# Reshaping a minibinder against a TetR family regulator

The target was a TetR family transcriptional regulator C-terminal domain-containing protein from Microbacterium.

Target sequence: MDLFRHLVKTAFRNEERPGIVQAYTVLSAESVTDDHPGRDFFQTRYRTLRSEVDQAFRAVCAERGVDAPDTVDHAAAGILAVMDGLQVQWLLDPDRVELARASQFAIEALVAAVLSPQPSDVSA

Starting minibinder, 63 residues: MPEEVLQAYKAATRRYRRWLEENGGTAEELRRYAIVLVGEADFQHGIADDAEFDRLVEELLAA

Backbone model:
């Protein structure tokens, strides 16, 4: 749970630092192009964070006496993707998107889903 | 920020500066990279306040 609390705190802090969030957003998007020198930095950052979030989910499952679902790697990637996407929406429309509260809701929802997987009707 | 992390980020900033010079990049692009590196250090280690954050950004840009 400590990593999930740190992610929520980071989202609240980021609401006070829009210039830093903008720098991250622009550079991370640019780094997906071939030969961009930031590419290795972001690839390593995402690999490390996905691994840390995956381990945090498995630790929470162990604490609750439940088996970690096969989809825990998707939940780890999903948390990071939602936070990044909310940052973009917030930068474009800060009066309509609450970065920190929306991030907290998504993090809490994914933790709950990992602890108690439920069937969904959105299957393709 | 640990001294070894600061030295690694200075080296990374120098490499990115050279790439930007070779590819027609701007000082704004370099500043953006320095901000992202210091932001990562803040996430991992904590940085005391905005003034220290800004000072570290300028230190990387001067490297």

All structures and binding changes described here were predicted by a computational model, not observed in experiments.

The site was mostly helical. Binder helix 2 lay across a hydrophobic patch formed by target Ile20, Ala23, Tyr24, Leu27, Phe41 and Phe42, reaching charged residues nearby and another patch around target Leu7 and Leu49. Binder helix 1 met the target loop at His36 and Pro37, while helix 3 touched target Ile20.

## The hydrophobic patch and its charged rim

The first step, Val36Phe, ranked far worse than the start. Valine in binder helix 2 had nestled among target Ala23, Tyr24, Leu27, Phe41 and Phe42. With phenylalanine the model could not place the binder reliably, suggesting that this hollow had no room for a ring.

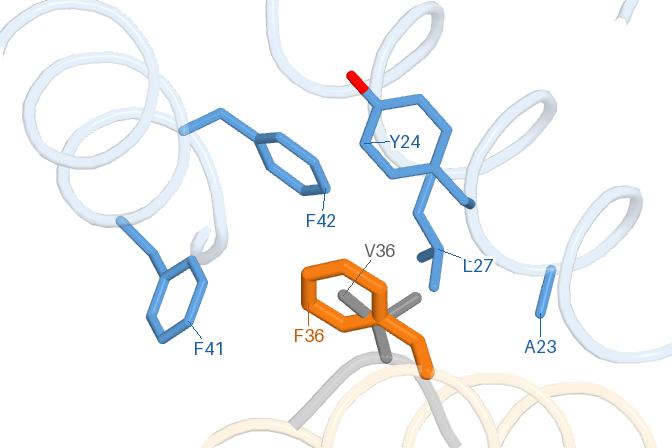
Val36Phe, with the old side chain in gray, the new one in orange, and target Ala23, Tyr24, Leu27, Phe41 and Phe42 in blue. In every panel, a dashed line is a polar contact in that particular model; the text counts only contacts that most of the models share.

With Glu40Tyr/Asp42Trp/Phe53Tyr, computed binding went down sharply. Binder Glu40 had formed a salt bridge with target Arg45, Asp42 had paired with target Arg13 and Arg17, and Phe53 had covered target Ile20. No dependable complex emerged. Losing the acids opposite those arginines was a plausible cause, though the changes were not separated.

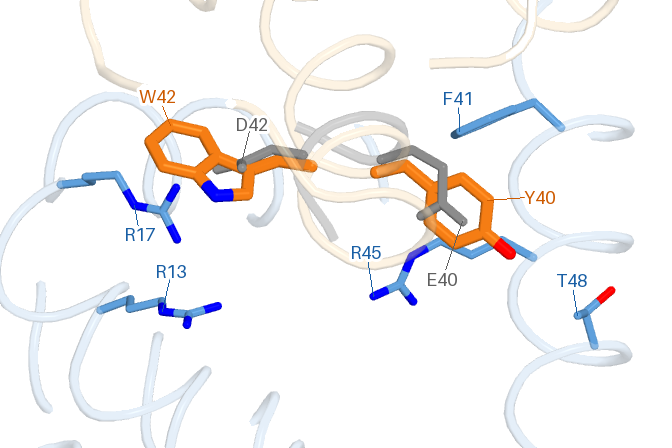
Glu40Tyr and Asp42Trp beside target Arg13, Arg17, Phe41 and Arg45.

Leu20Ala/Glu40Asn/Ala48Asp ranked better and became the running best. Binder Asn40 stayed against target Phe41 and replaced the salt bridge to Arg45 with a hydrogen bond. Binder positions 20, in helix 1, and 48, in a loop, had no lasting target contact before or after. Elsewhere, binder Glu29 no longer sat near target Glu30, which may have eased repulsion. No single change could be credited.

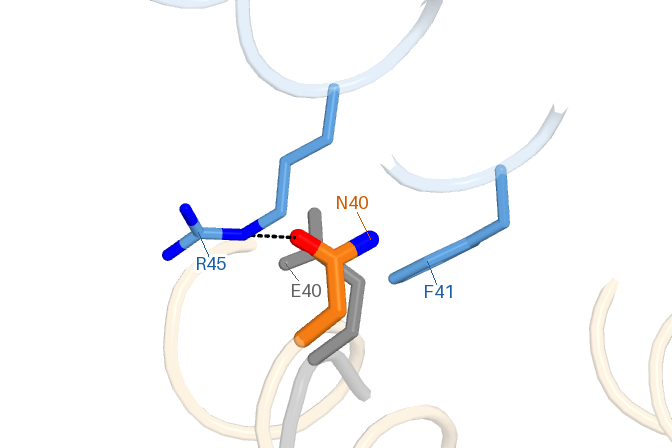
Glu40Asn with target Phe41 and Arg45.

Asp50Asn left the ranking about where it was and was not kept. Both acid and amide at this helix 3 position only grazed target Arg17, so the charge there seemed to matter little.

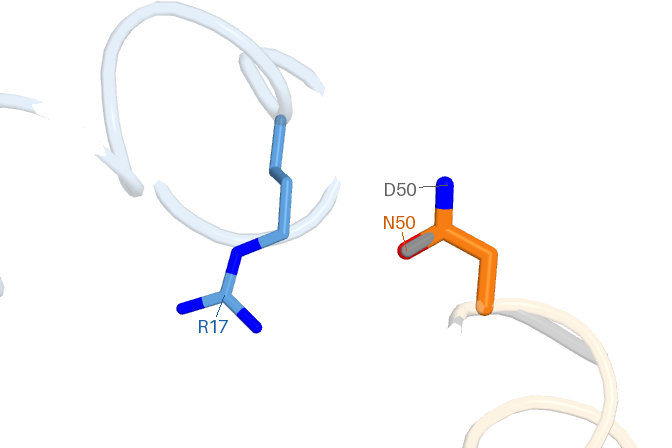
Asp50Asn near target Arg17.

## Along the face of helix 2

The calculation strongly disfavored Arg32His/Leu37Phe/Phe43Leu. In the running best, Arg32 rested on target Ala23 and Leu37 on target Phe41. Binder Phe43 lay among target His6, Leu7, Thr10 and Leu49, with a backbone hydrogen bond to His6. Altering them together left no trustworthy arrangement from which to assign blame.

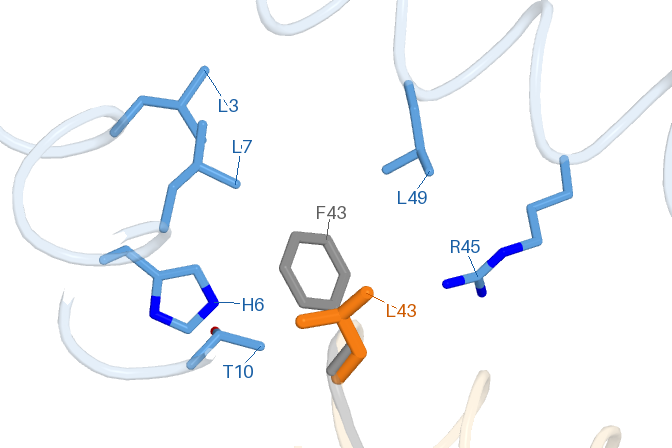
Phe43Leu among target His6, Leu7, Thr10 and Leu49.

Leu37Glu made little difference to computed binding, and leucine stayed. Glutamate still leaned on target Phe41, presumably through the nonpolar carbons before its charged tip. Binder Tyr33 moved from target Leu27 to Phe41, and binder Gln44 gained a hydrogen bond to target Glu52. These gains may have offset binder Ile35 and Val36 losing touch with target Ala23 and Leu27, respectively.

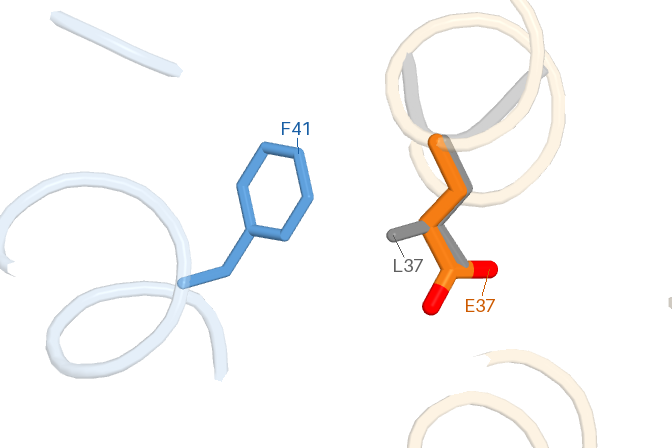
Leu37Glu beside target Phe41.

Val36Ile weakened the modelled interaction. Isoleucine kept most of valine's neighbors but lost target Leu27, as did binder Tyr33, while binder Ile35 left target Ala23. New contacts from binder Tyr9 to target Phe41 and from Tyr33 to target Gly38 did not make up for it. As with phenylalanine, extra bulk probably disturbed a close fit, even though only a single carbon was added.

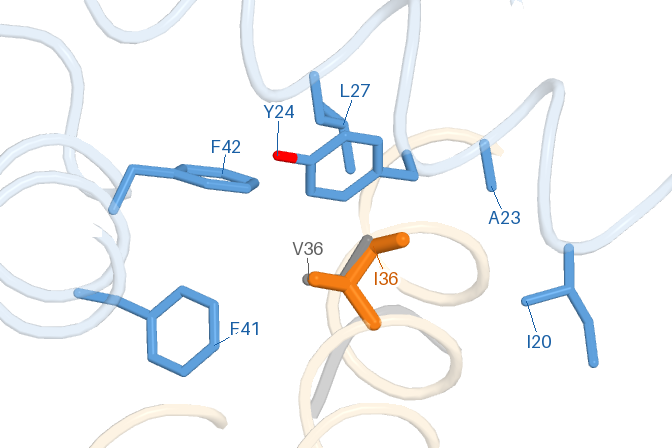
Val36Ile among target Ala23, Tyr24, Leu27, Phe41 and Phe42.

Leu37Ala made the design far less likely to bind, by the model. Alanine scarcely reached target Phe41, and a new contact between binder Tyr16 and target Leu27 did not compensate. Since glutamate had been tolerated, reach appeared to matter more here than overall hydrophobicity.

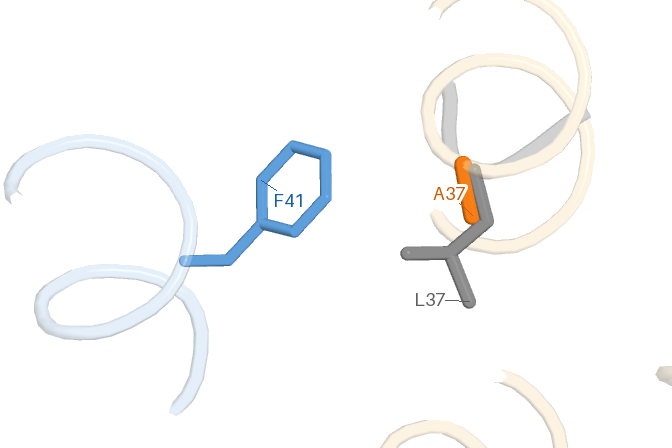
Leu37Ala opposite target Phe41.

The next step, Arg32Thr, ranked worse. Threonine retained arginine's contact with target Ala23 and added Leu27, so the contacts did not explain the decline. One possibility was that threonine, which branches close to the backbone, suited the helix less well.

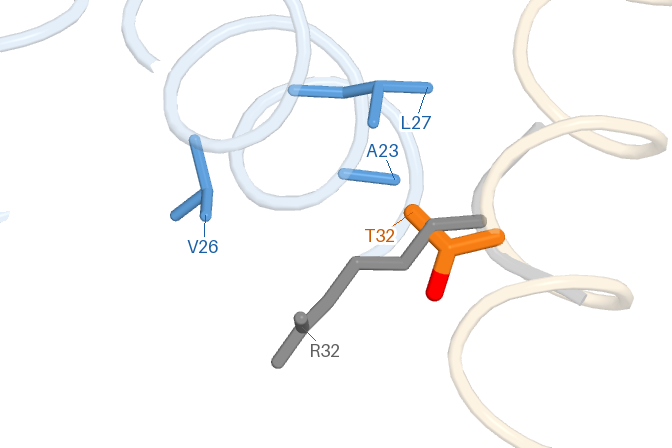
Arg32Thr with target Ala23, Val26 and Leu27.

Computed binding fell steeply with Arg32Gln/Leu37Ser/Phe43His, and the binder's placement became uncertain. Serine shortened the side chain that had reached target Phe41, histidine put a polar ring where phenylalanine had met target Leu7 and Leu49, and glutamine replaced the arginine over target Ala23. Any of these could have contributed.

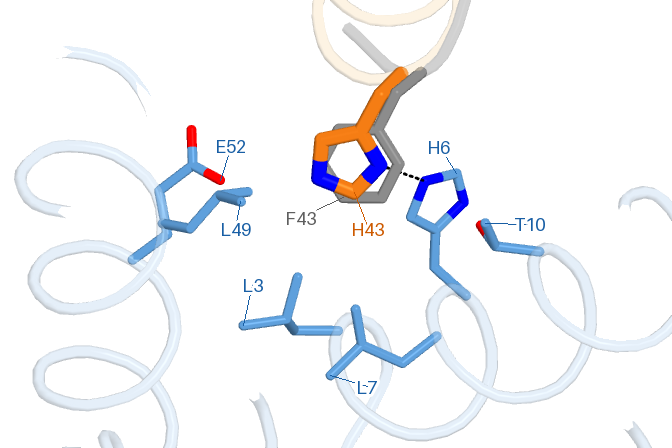
Phe43His near target His6, Leu7, Thr10, Leu49 and Glu52.

## The target loop and the surface around Phe41

Tyr16Met/Ile35Gln/Asp42Val ranked far below the running best. Binder Tyr16 had lain against target His36 and Pro37, Ile35 against target Ile20 and Ala23, and Asp42 had bridged target Arg13 and Arg17. The model found no convincing complex, perhaps because ring packing, hydrophobic cover and charge pairing were all altered at once.

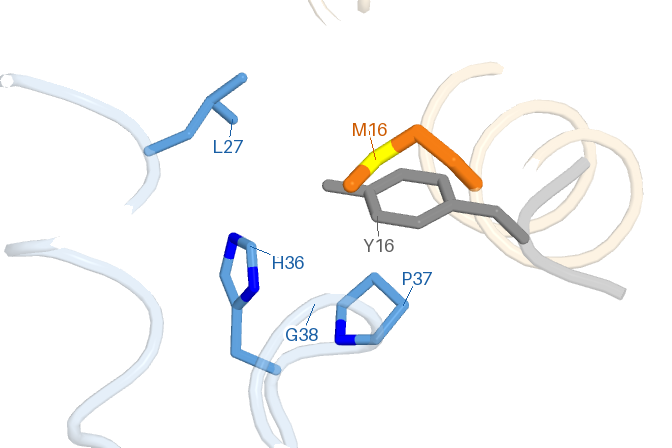
Tyr16Met beside target Leu27, His36, Pro37 and Gly38.

Asn40His was disfavored by the calculation. Histidine preserved the contact with target Phe41 and the hydrogen bond to Arg45, and also pressed against that arginine. Nothing in these contacts accounted for the loss.

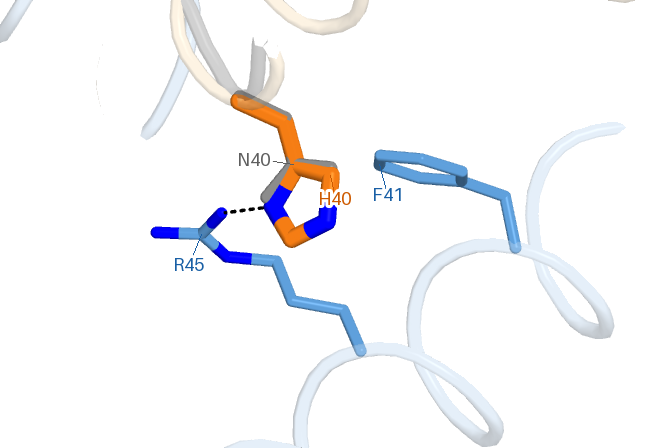
Asn40His facing target Phe41 and Arg45.

Asn40Glu, a return to the starting residue, ranked about the same, so asparagine remained. Glutamate lay against target Phe41 and Arg45 and restored the salt bridge. The tie suggested that the earlier gain owed more to Leu20Ala, Ala48Asp or both than to Glu40Asn.

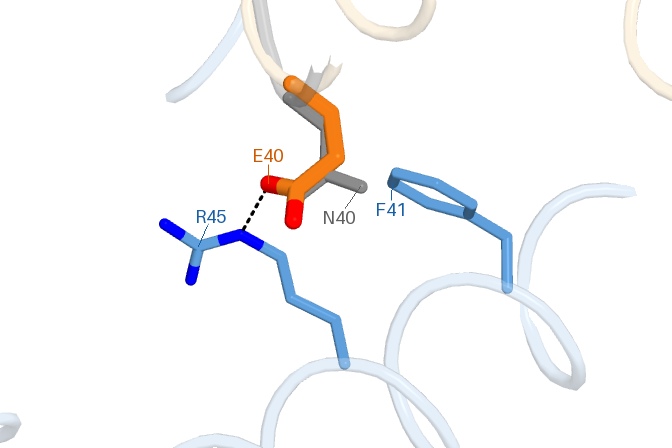
Asn40Glu facing target Phe41 and Arg45.

The modelled interaction grew weaker with Tyr16Met/Leu37Phe/Phe53Met. Binder Met16 held target Pro37 but lost His36, Phe37 still met target Phe41, and Met53 only brushed target Ile20, Arg13 and Arg17. Binder Val36 also lost target Leu27. In exchange, binder Tyr33 reached target Gly38 and hydrogen-bonded to His36, and binder Asp48 formed a salt bridge with target Arg13. Thinner packing at binder positions 16 and 53 may have outweighed those gains, though Phe37 could also have been costly.

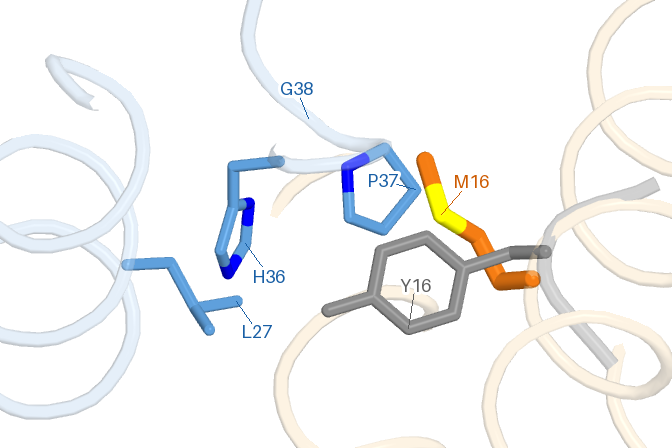
Tyr16Met with target Leu27, His36, Pro37 and Gly38.

Leu37Val lowered computed binding. Valine still touched target Phe41, but binder Tyr33 shifted from target Leu27 to Phe41, Ile35 left target Ala23, and Tyr16 reached target Gly38. Similar shifts had accompanied the tolerated glutamate, so valine's shorter, branched shape seemed the likelier explanation.

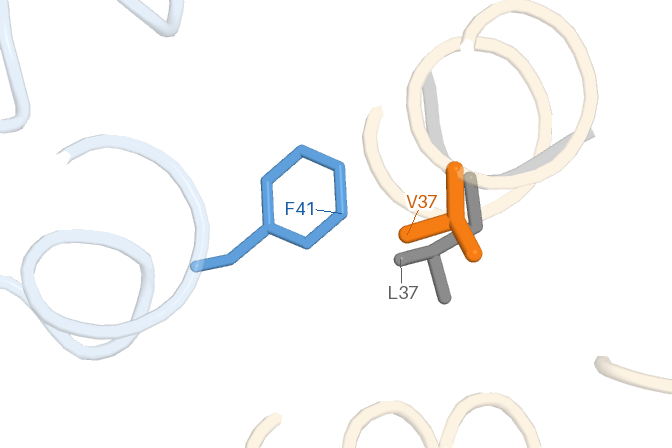
Leu37Val next to target Phe41.

Tyr33Phe strengthened the modelled interaction and was carried forward. Without its hydroxyl, this helix 2 ring moved from target Leu27 to Gly38 and Phe41, where a less polar side chain plausibly fitted better. Binder Tyr9 also reached target Phe41, Asn40 settled against target Arg45, and Gln44 hydrogen-bonded to target Glu52. Binder Ile35 and Val36 gave up target Ala23 and Leu27, respectively.

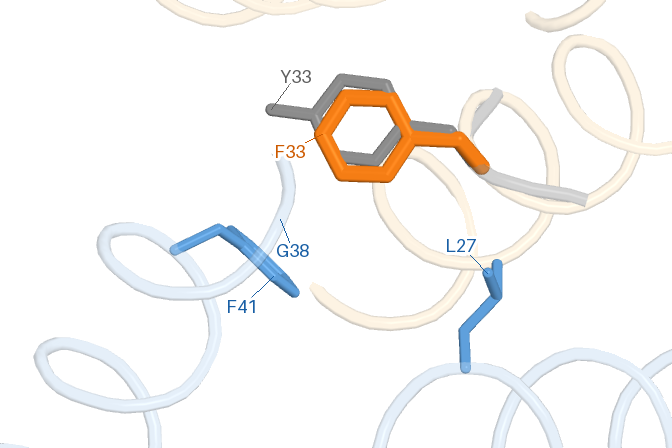
Tyr33Phe among target Leu27, Gly38 and Phe41.

## Around target Glu52, Ile20 and Leu49

Gln44Arg was favored by the calculation and joined the running best. The hydrogen bond from this helix 2 position to target Glu52 became a salt bridge, while binder Asn40 lost its packing against target Arg45. A long, positively charged side chain probably complemented the acid better than a neutral amide had.

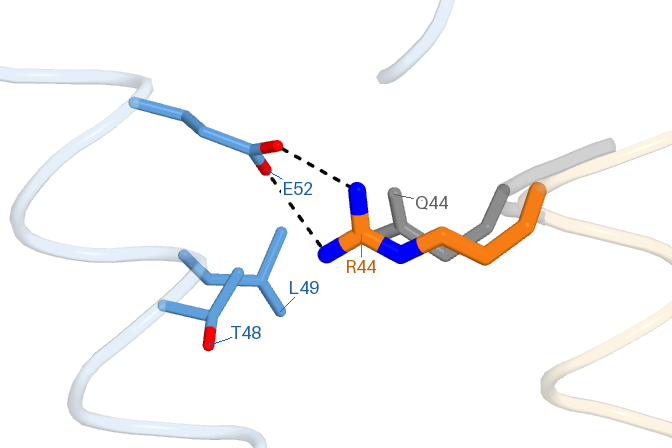
Gln44Arg with target Thr48, Leu49 and Glu52.

Computed binding held about steady with Ile35Val, which was not adopted. Both side chains rested on target Ile20, suggesting that isoleucine's extra carbon added little.

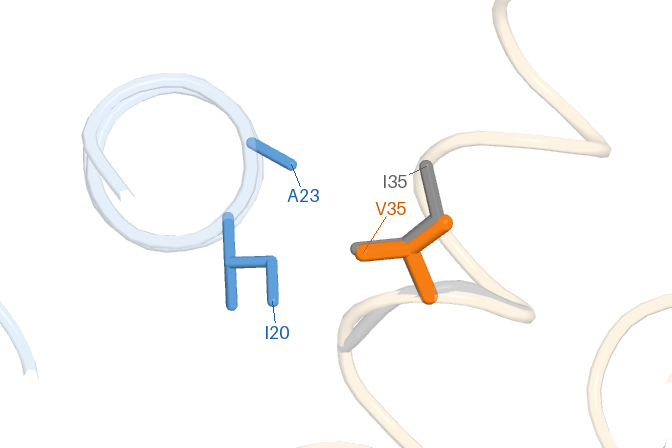
Ile35Val beside target Ile20 and Ala23.

Phe43Leu on its own ranked far worse. Leucine still met target His6, Thr10 and Leu49 but lost Leu7 and the backbone hydrogen bond to His6. Renewed packing between binder Asn40 and target Arg45 did not rescue it. The larger nonpolar ring apparently filled this patch and positioned the backbone, consistent with the steep declines of both combinations that had replaced it.

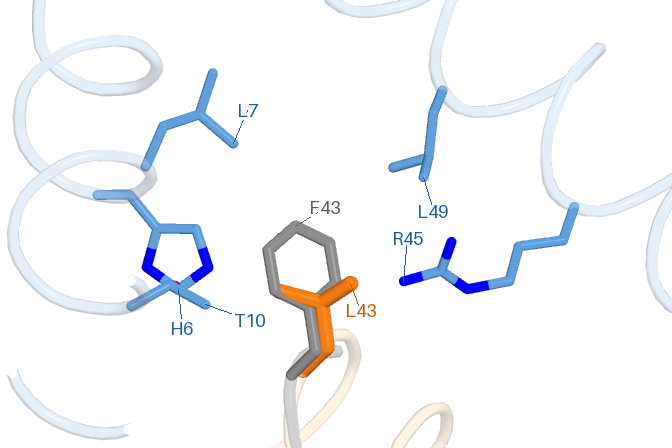
Phe43Leu among target His6, Leu7, Thr10, Arg45 and Leu49.

## The interface as a whole

The best design carried Leu20Ala/Tyr33Phe/Glu40Asn/Gln44Arg/Ala48Asp. It ranked far better than the start, and its interface was predicted with confidence. In that complex, binder Phe33 touched target Leu27 and Phe41, so Phe41 was its more consistent partner across predictions.

Final sequence: MPEEVLQAYKAATRRYRRWAEENGGTAEELRRFAIVLVGNADFRHGIDDDAEFDRLVEELLAA

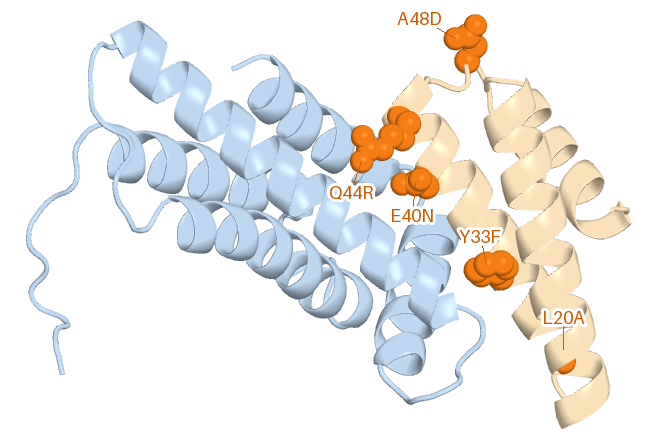
The whole final complex, with the target in pale blue, the binder in pale orange and the side chains that differ from the start as orange spheres.

Against this target, the predictions favored a helix with closely sized nonpolar side chains: a small valine at binder position 36, phenylalanine at 43 against target Leu7 and Leu49, and phenylalanine over tyrosine at 33. Binder position 37 needed enough length to lie on target Phe41, which leucine or glutamate supplied, while 35 accepted isoleucine or valine.

At the rim, they favored arginine at binder position 44 opposite target Glu52, asparagine or glutamate at 40 opposite target Arg45, and arginine over threonine at 32. The best design also kept Asp42 against target Arg13 and Arg17, along with the rings of binder Tyr16 and Phe53, although these were only ever changed in combinations. The changes to avoid, by the model, were added bulk at binder position 36, short side chains at 37, histidine at 40 and loss of the phenyl ring at 43.